Biochemist: How does a small helical binder cover a greasy patch while satisfying the acidic and basic side chains around it? That is the problem at this site on PhnB, a putative bacterial glyoxalase superfamily protein.

The target is: MLTKERGVTVMRLAGICLISKDVSRLVNFYKDVLRIEAEEESAEFARFLMNGVKLLICSHEIMESMAENSMQNAGFGSFTLEVEVENVDAEYERLKRKQVPFVKPPTTQAWGIRSVWFRDPDGNIINFQARV

The starting minibinder is: SYTLEQVRKRVFRTMGNNGVSMDAALTFWGHMRRLEAKERFISERSANAIIRFLATKLGLTEEQLRAASATVERLLRES

Structure prediction before any mutation:
């Protein structure tokens, strides 16, 4: 939902689309670590709905079909996905059993956020976090 | 007659060129892929009916709908 402030529509993040060379592998990973099902899924793309924000995963080929040269000079690892969770330590133990590659173990920052960082199969960093 | 694959690819590109969101375009792609699993060939009239139906379900503007329909007709004539 968009709200106006001083007569200007406030921007809202509608979603993120991850472009992958192995869509099925990435989709299965996110189903597992987020414990959700895709709202729509095929071999070529998936859509997850996360409380009003969409997480899309699609192939390089679909992206190029949509917009020619869109993947030219595309980078990796320039963003992290920050996901709010109820209990960071509980998620850490679950993720350890699944042998996900951790970047950083659970750590509490001076500003009151506890977080754990790990990678998806494409190397993107995911940050599970909770206010403590 | 035409293959559903040909229709899907031509309309998908047209959606991209006319500012259709990635989410709506991927939804169209998924619907067409499911139809392709059941049928391979389709008449021009049926193709246009499917495109208009899906474009309407995706909430495209009247201008985007006309562009999609016209593009399908033009591209299929050129095949």
């Amino acid at each position: 939902m968009l709200t106006k402030e001083r007569g200007v529509t406030v921007m809202r993040l509608a979603g993120i689309c991850l472009i992958s060379k192995d869509v099925s592998r990435l989709v299965n990973f996110y189903k597992d670590v987020l414990r959700i099902e895709a709202e729509e899924e095929s071999a070529e793309f998936a859509r997850f709905l996360m409380n009003g924000v969409k997480l899309l995963i699609c192939s390089h080929e679909i992206m190029e079909s949509m917009a020619e040269n869109s993947m030219q000079n595309a980078g990796f690892g320039s963003f992290t996905l920050e996901v709010e969770v109820e209990n960071v330590d509980a998620e850490y133990e679950r993720l350890k059993r699944k042998q996900v590659p951790f970047v950083k173990p659970p750590t509490t920052q001076a500003w009151g956020i506890r977080s754990v960082w790990f990678r998806d199969p494409d190397g993107n960093i995911i940050n599970f976090q909770a206010r403590v | 007659s035409y293959t559903l694959e040909q229709v899907r690819k031509r309309v998908f590109r047209t959606m991209g060129n006319n500012g259709v969101s990635m989410d709506a375009a991927l939804t169209f792609w998924g619907h067409m892929r499911r139809l392709e699993a059941k049928e391979r060939f389709i008449s021009e009239r049926s193709a246009n009916a499917i495109i208009r139906f899906l474009a309407t379900k995706l909430g495209l503007t009247e201008e985007q709908l006309r562009a999609a329909s016209a593009t399908v007709e033009r591209l299929l004539r050129e095949s």

Structural biologist: All the structures and binding effects here, however believable, are computed rather than measured. Mutations are always in the binder, and each variant is compared with the parent, the best design so far.

Biochemist: What about p.Arg8Leu, in the first helix?

Structural biologist: Arg8 has no steady target contact. The mutation is predicted to impair binding, and no reliable pose emerges. The contacts don't explain why.

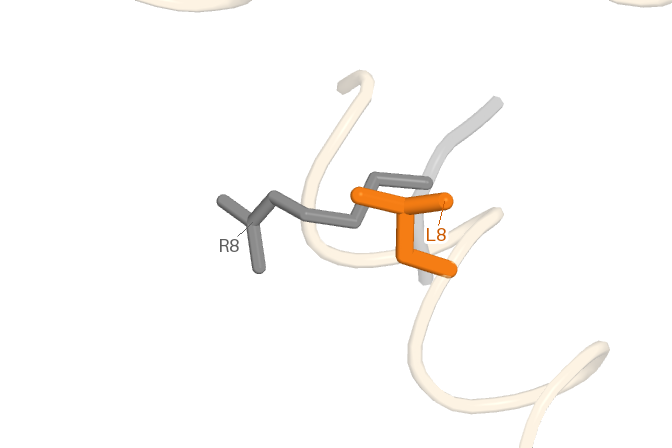
The p.Arg8Leu site, with no target residue close enough to draw; close-ups show old side chains in gray, new ones in orange and target residues in blue. Throughout, dashed lines are the polar contacts of just the one model drawn; the text counts only contacts that most of the models share.

Biochemist: And p.Asp23Glu + p.Arg33Gln, in the second helix?

Structural biologist: Asp23 forms salt bridges with target Arg47 and Lys54, and Arg33 with target Glu44. The pair is predicted to impair binding, leaving the pose uncertain. Either lengthening the acid or neutralizing the base could disturb those pairings.

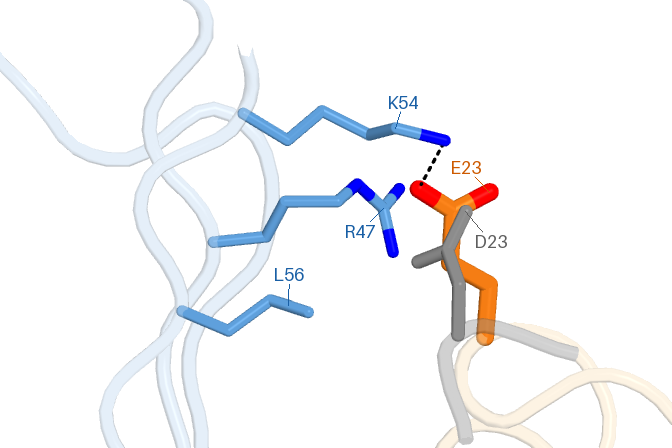
p.Asp23Glu beside target Arg47, Lys54 and Leu56.

Biochemist: What happens with p.Leu26Val + p.Arg34His?

Structural biologist: In the second helix, Leu26 rests against target Phe45, Cys58 and Ile62, while Arg34 pairs with target Glu40. Predicted binding is essentially unchanged. Valine keeps Phe45 and Ile62, and histidine loses the salt bridge. New contacts may compensate, including binder Thr27 hydrogen bonding to Glu40.

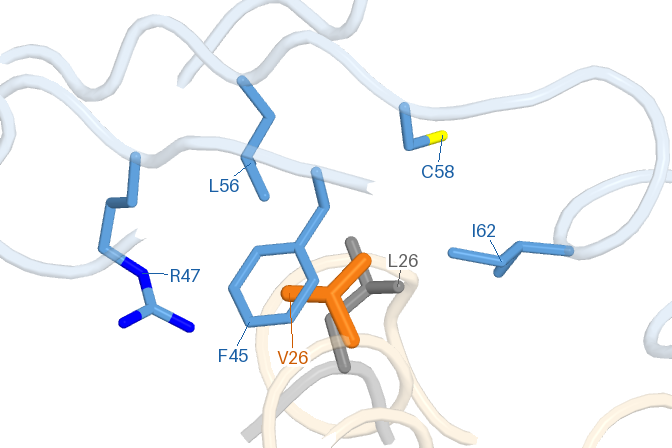
p.Leu26Val with target Phe45, Cys58 and Ile62.

Biochemist: How about p.Ser21Phe + p.Asp23Trp?

Structural biologist: Loop residue Ser21 grazes target Met66, and Asp23 holds its two salt bridges. This variant is predicted to impair binding and has no dependable pose. Tryptophan cannot supply the negative charge, though the bulky phenylalanine may also contribute.

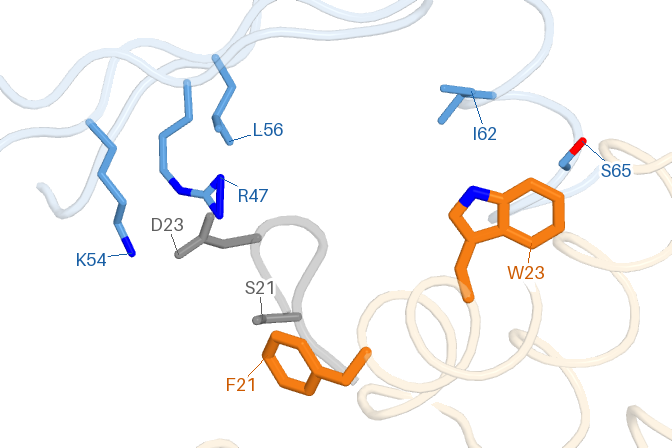
p.Ser21Phe + p.Asp23Trp, laid onto the parent's pose, near target Arg47, Lys54, Ile62 and Ser65.

Biochemist: And p.Val20Thr + p.Asp23Glu?

Structural biologist: Val20, in the same loop, only brushes target Met66; Asp23 faces the target's basic pair. The combination is predicted to impair binding, again without a settled pose. Aspartate's shorter reach may matter, but glutamate has only appeared alongside other mutations.

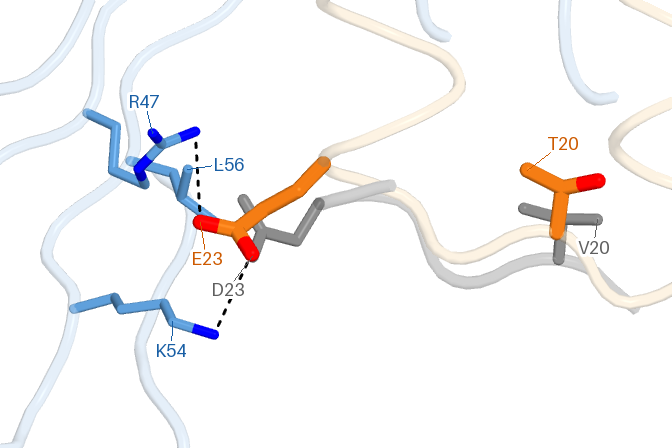
p.Val20Thr + p.Asp23Glu, with target Arg47, Lys54 and Leu56.

Biochemist: What does p.Thr27Ser + p.Lys57Asn do?

Structural biologist: Thr27, in the second helix, hydrogen bonds to target Arg47; Lys57 sits in a loop without lasting target contact. Together the mutations are predicted to improve binding, so this becomes the parent. Serine keeps the hydrogen bond, and binder Leu26 now also reaches target Leu56. Dropping a methyl group may let the helix settle, though Asn57, still without contact, could contribute.

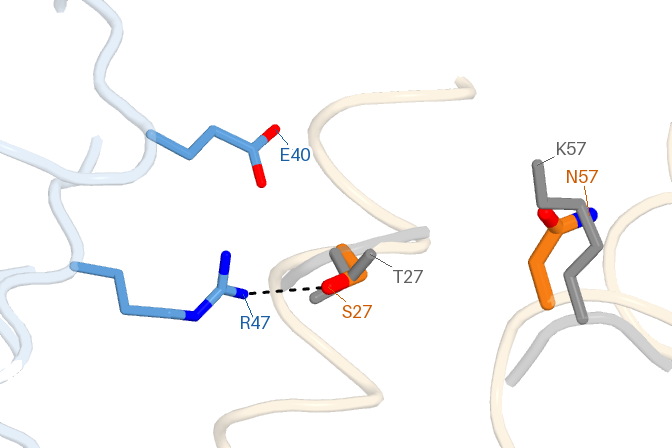
p.Thr27Ser + p.Lys57Asn, with target Glu40 and Arg47.

Biochemist: What about p.Leu26Ala?

Structural biologist: Leu26 now touches target Phe45, Leu56, Cys58 and Ile62. Shortening it is predicted to impair binding. Alanine retains only Phe45, and despite some gains elsewhere, binder Arg13 and Asp23 lose hydrogen bonds involving backbone. It probably leaves the hydrophobic patch underfilled.

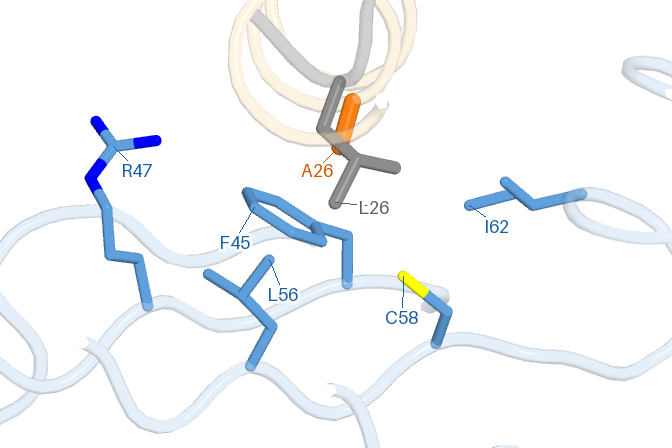
p.Leu26Ala with target Phe45, Leu56, Cys58 and Ile62.

Biochemist: And p.Arg13Val + p.Arg33His?

Structural biologist: From the first helix, Arg13 hydrogen bonds to the backbone of target Glu64 and Ser65 and pairs with Glu68. Arg33 pairs with target Glu44. Replacing both is predicted to impair binding severely, and no credible pose remains. Neither replacement has arginine's reach or dependable charge, which probably matters, though their shares are inseparable.

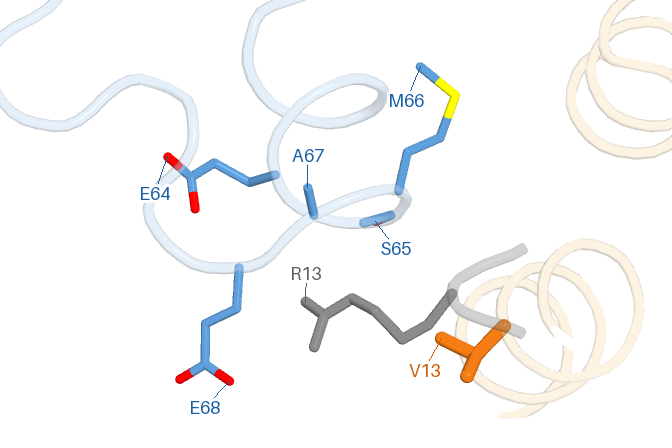
p.Arg13Val beside target Glu64, Ser65 and Glu68.

Biochemist: How does p.Met15Glu + p.Leu26Ala fare?

Structural biologist: Met15, in the first helix, makes no persistent target contact, whereas Leu26 covers the hydrophobic patch. This pairing is predicted to impair binding greatly, with no trustworthy pose. Alanine alone costs less, so the glutamate seems to add harm, perhaps by placing charge where the binder's fold prefers a nonpolar group.

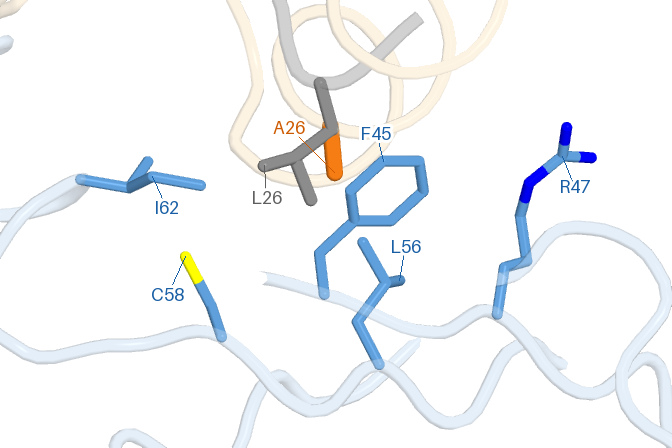
p.Leu26Ala facing target Phe45, Leu56, Cys58 and Ile62.

Biochemist: What of p.Arg10Lys + p.Asn17Asp?

Structural biologist: Both positions lie in the first helix, without steady target contacts. The variant is predicted to improve binding and becomes the parent. Neither new residue engages the target, so the contacts leave this gain unexplained.

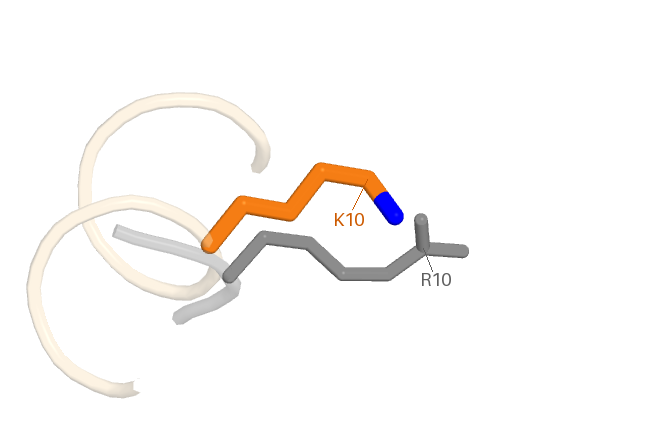
The p.Arg10Lys site, with no target residue near enough to draw.

Biochemist: And p.Arg33Tyr?

Structural biologist: Arg33 lies against target Glu44 and forms a salt bridge with it. Tyrosine is predicted to impair binding sharply. It hydrogen bonds to Glu44 and touches target Ser42, but the salt bridge disappears, as does one between binder Lys9 and target Glu61. A neutral hydrogen bond seems a poor substitute for charge, consistent with the glutamine and histidine variants.

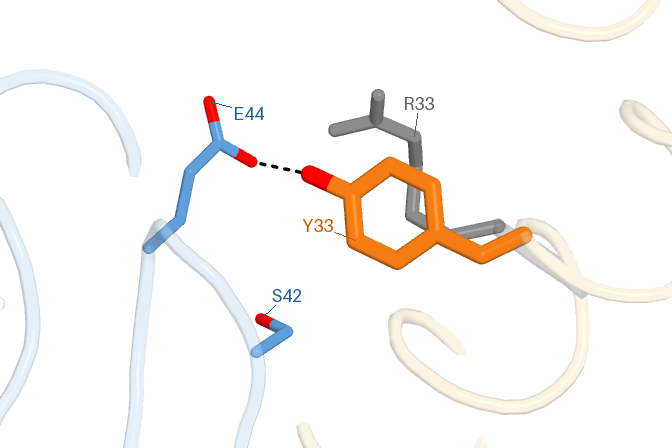
p.Arg33Tyr with target Ser42 and Glu44.

Biochemist: What about p.Phe12Met?

Structural biologist: Phe12 extends from the first helix onto target Ile62, Ser65 and Met66. Methionine is predicted to improve binding and is carried forward. It keeps Ser65 and Met66 but gives up Ile62. Binder Arg13 gains a backbone-to-backbone hydrogen bond with Ser65, and binder Trp29 trades Ser65 for target Glu61. A flexible side chain may let the helices fit together better.

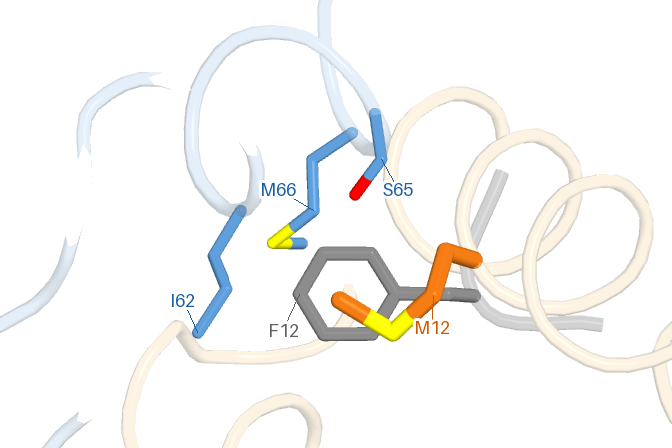
p.Phe12Met against target Ile62, Ser65 and Met66.

Biochemist: And p.Leu26Trp?

Structural biologist: Leu26 still contacts target Phe45, Leu56, Cys58 and Ile62. The mutation is predicted to impair binding substantially. Tryptophan keeps all four and adds target Cys17, but binder Met22 loses Cys17 and Leu56, and Asp23 loses its backbone hydrogen bond to target Arg47. The large ring apparently displaces its neighbors.

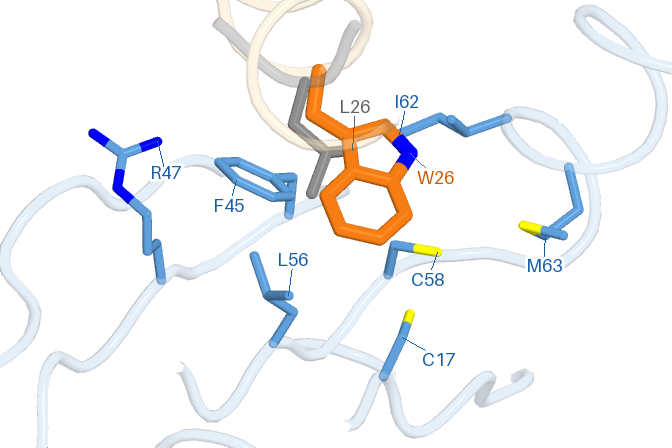
p.Leu26Trp among target Cys17, Phe45, Leu56, Cys58 and Ile62.

Biochemist: What happens with p.Ala25Ile + p.Leu26Arg?

Structural biologist: Ala25, in the second helix, sits against target Met66, next to Leu26 on the hydrophobic patch. The two mutations are predicted to impair binding heavily, and the pose becomes unreliable. Burying arginine's charge is probably costly, and isoleucine may crowd Met66.

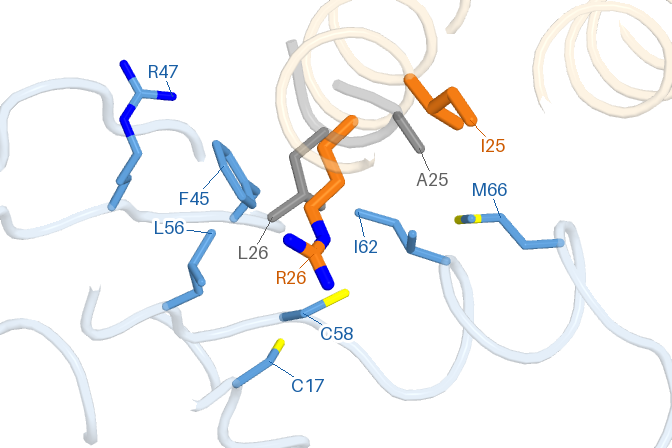
p.Ala25Ile + p.Leu26Arg, with target Phe45, Leu56, Ile62 and Met66.

Biochemist: How about p.Arg40Gly + p.Glu44Arg?

Structural biologist: Binder Arg40 is in a loop and binder Glu44 in the third helix, neither steadily touching the target. Predicted binding stays about level, and the parent stands. The replacements make no lasting contact either, which may explain the tolerance.

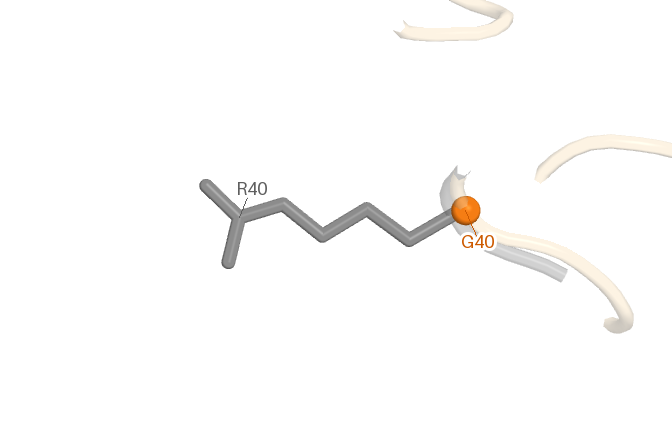
The p.Arg40Gly site, with no target residue within drawing range.

Biochemist: And p.Glu5Asp + p.Arg52Asp?

Structural biologist: These positions, in the first and third helices, lack stable target contacts. The pair is predicted to leave binding much the same and is not kept. Neither aspartate engages the target, so even the charge reversal seems to matter little.

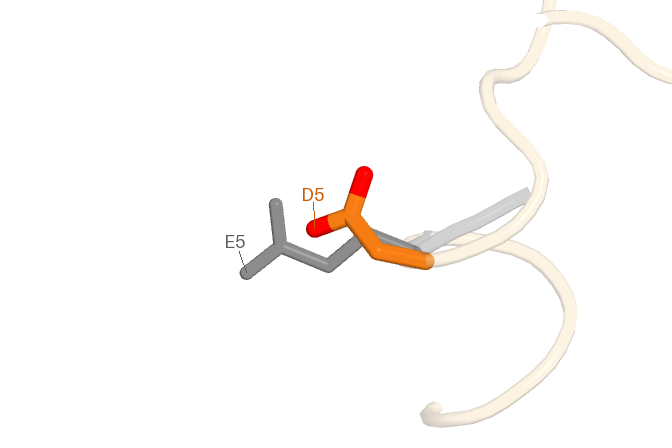
The p.Glu5Asp site, with no target residue close enough to show.

Biochemist: What about p.Tyr2Phe?

Structural biologist: Tyr2, in the N-terminal loop, has no regular target contact. No appreciable change in binding is predicted, so tyrosine stays. Phenylalanine forms no steady contact either, and the hydroxyl appears dispensable.

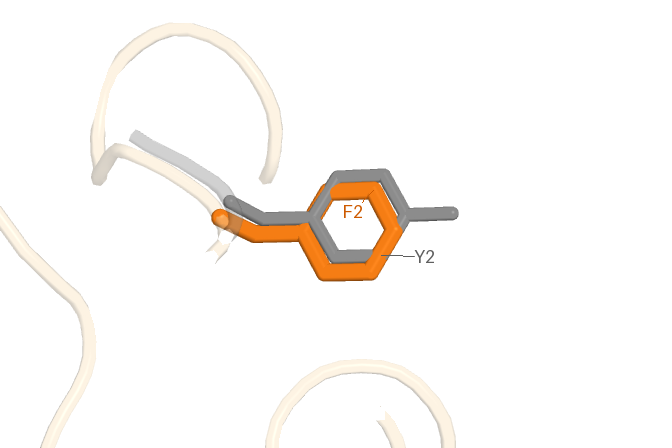
The p.Tyr2Phe site, with no target residue near enough to appear.

Biochemist: Which design comes out best?

Structural biologist: The one carrying p.Arg10Lys + p.Phe12Met + p.Asn17Asp + p.Thr27Ser + p.Lys57Asn. It is predicted to bind far better than the starting design, with a confidently modelled interface.

Its sequence is: SYTLEQVRKKVMRTMGDNGVSMDAALSFWGHMRRLEAKERFISERSANAIIRFLATNLGLTEEQLRAASATVERLLRES

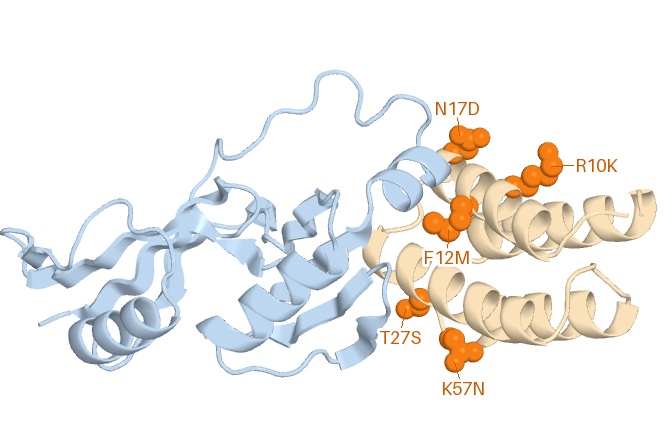
The final complex, with the target pale blue, the binder pale orange and side chains that differ from the start as orange spheres.

Biochemist: So what does this target want from a binder?

Structural biologist: The predictions favor a hydrophobic center of moderate bulk. Binder Leu26 covers target Phe45, Leu56, Cys58 and Ile62, with Met22 and Trp29 packing alongside, though those two are never varied. Flexible Met12 and small Ala25 lie against target Met66.

Around that center, they favor complementary polar groups: binder Asp23 for target Arg47 and Lys54, a small hydroxyl at binder position 27 for Arg47, Arg33 for target Glu44, and Arg13 for target Glu68 and the nearby backbone. Binder Lys9 and Arg34 add salt bridges, although the latter seems expendable. Much of this rests on paired mutations.

The predictions argue against alanine, tryptophan and probably a charge at binder position 26, against neutralizing Arg33, and against assuming that a residue without target contacts, such as Arg8, is free to change.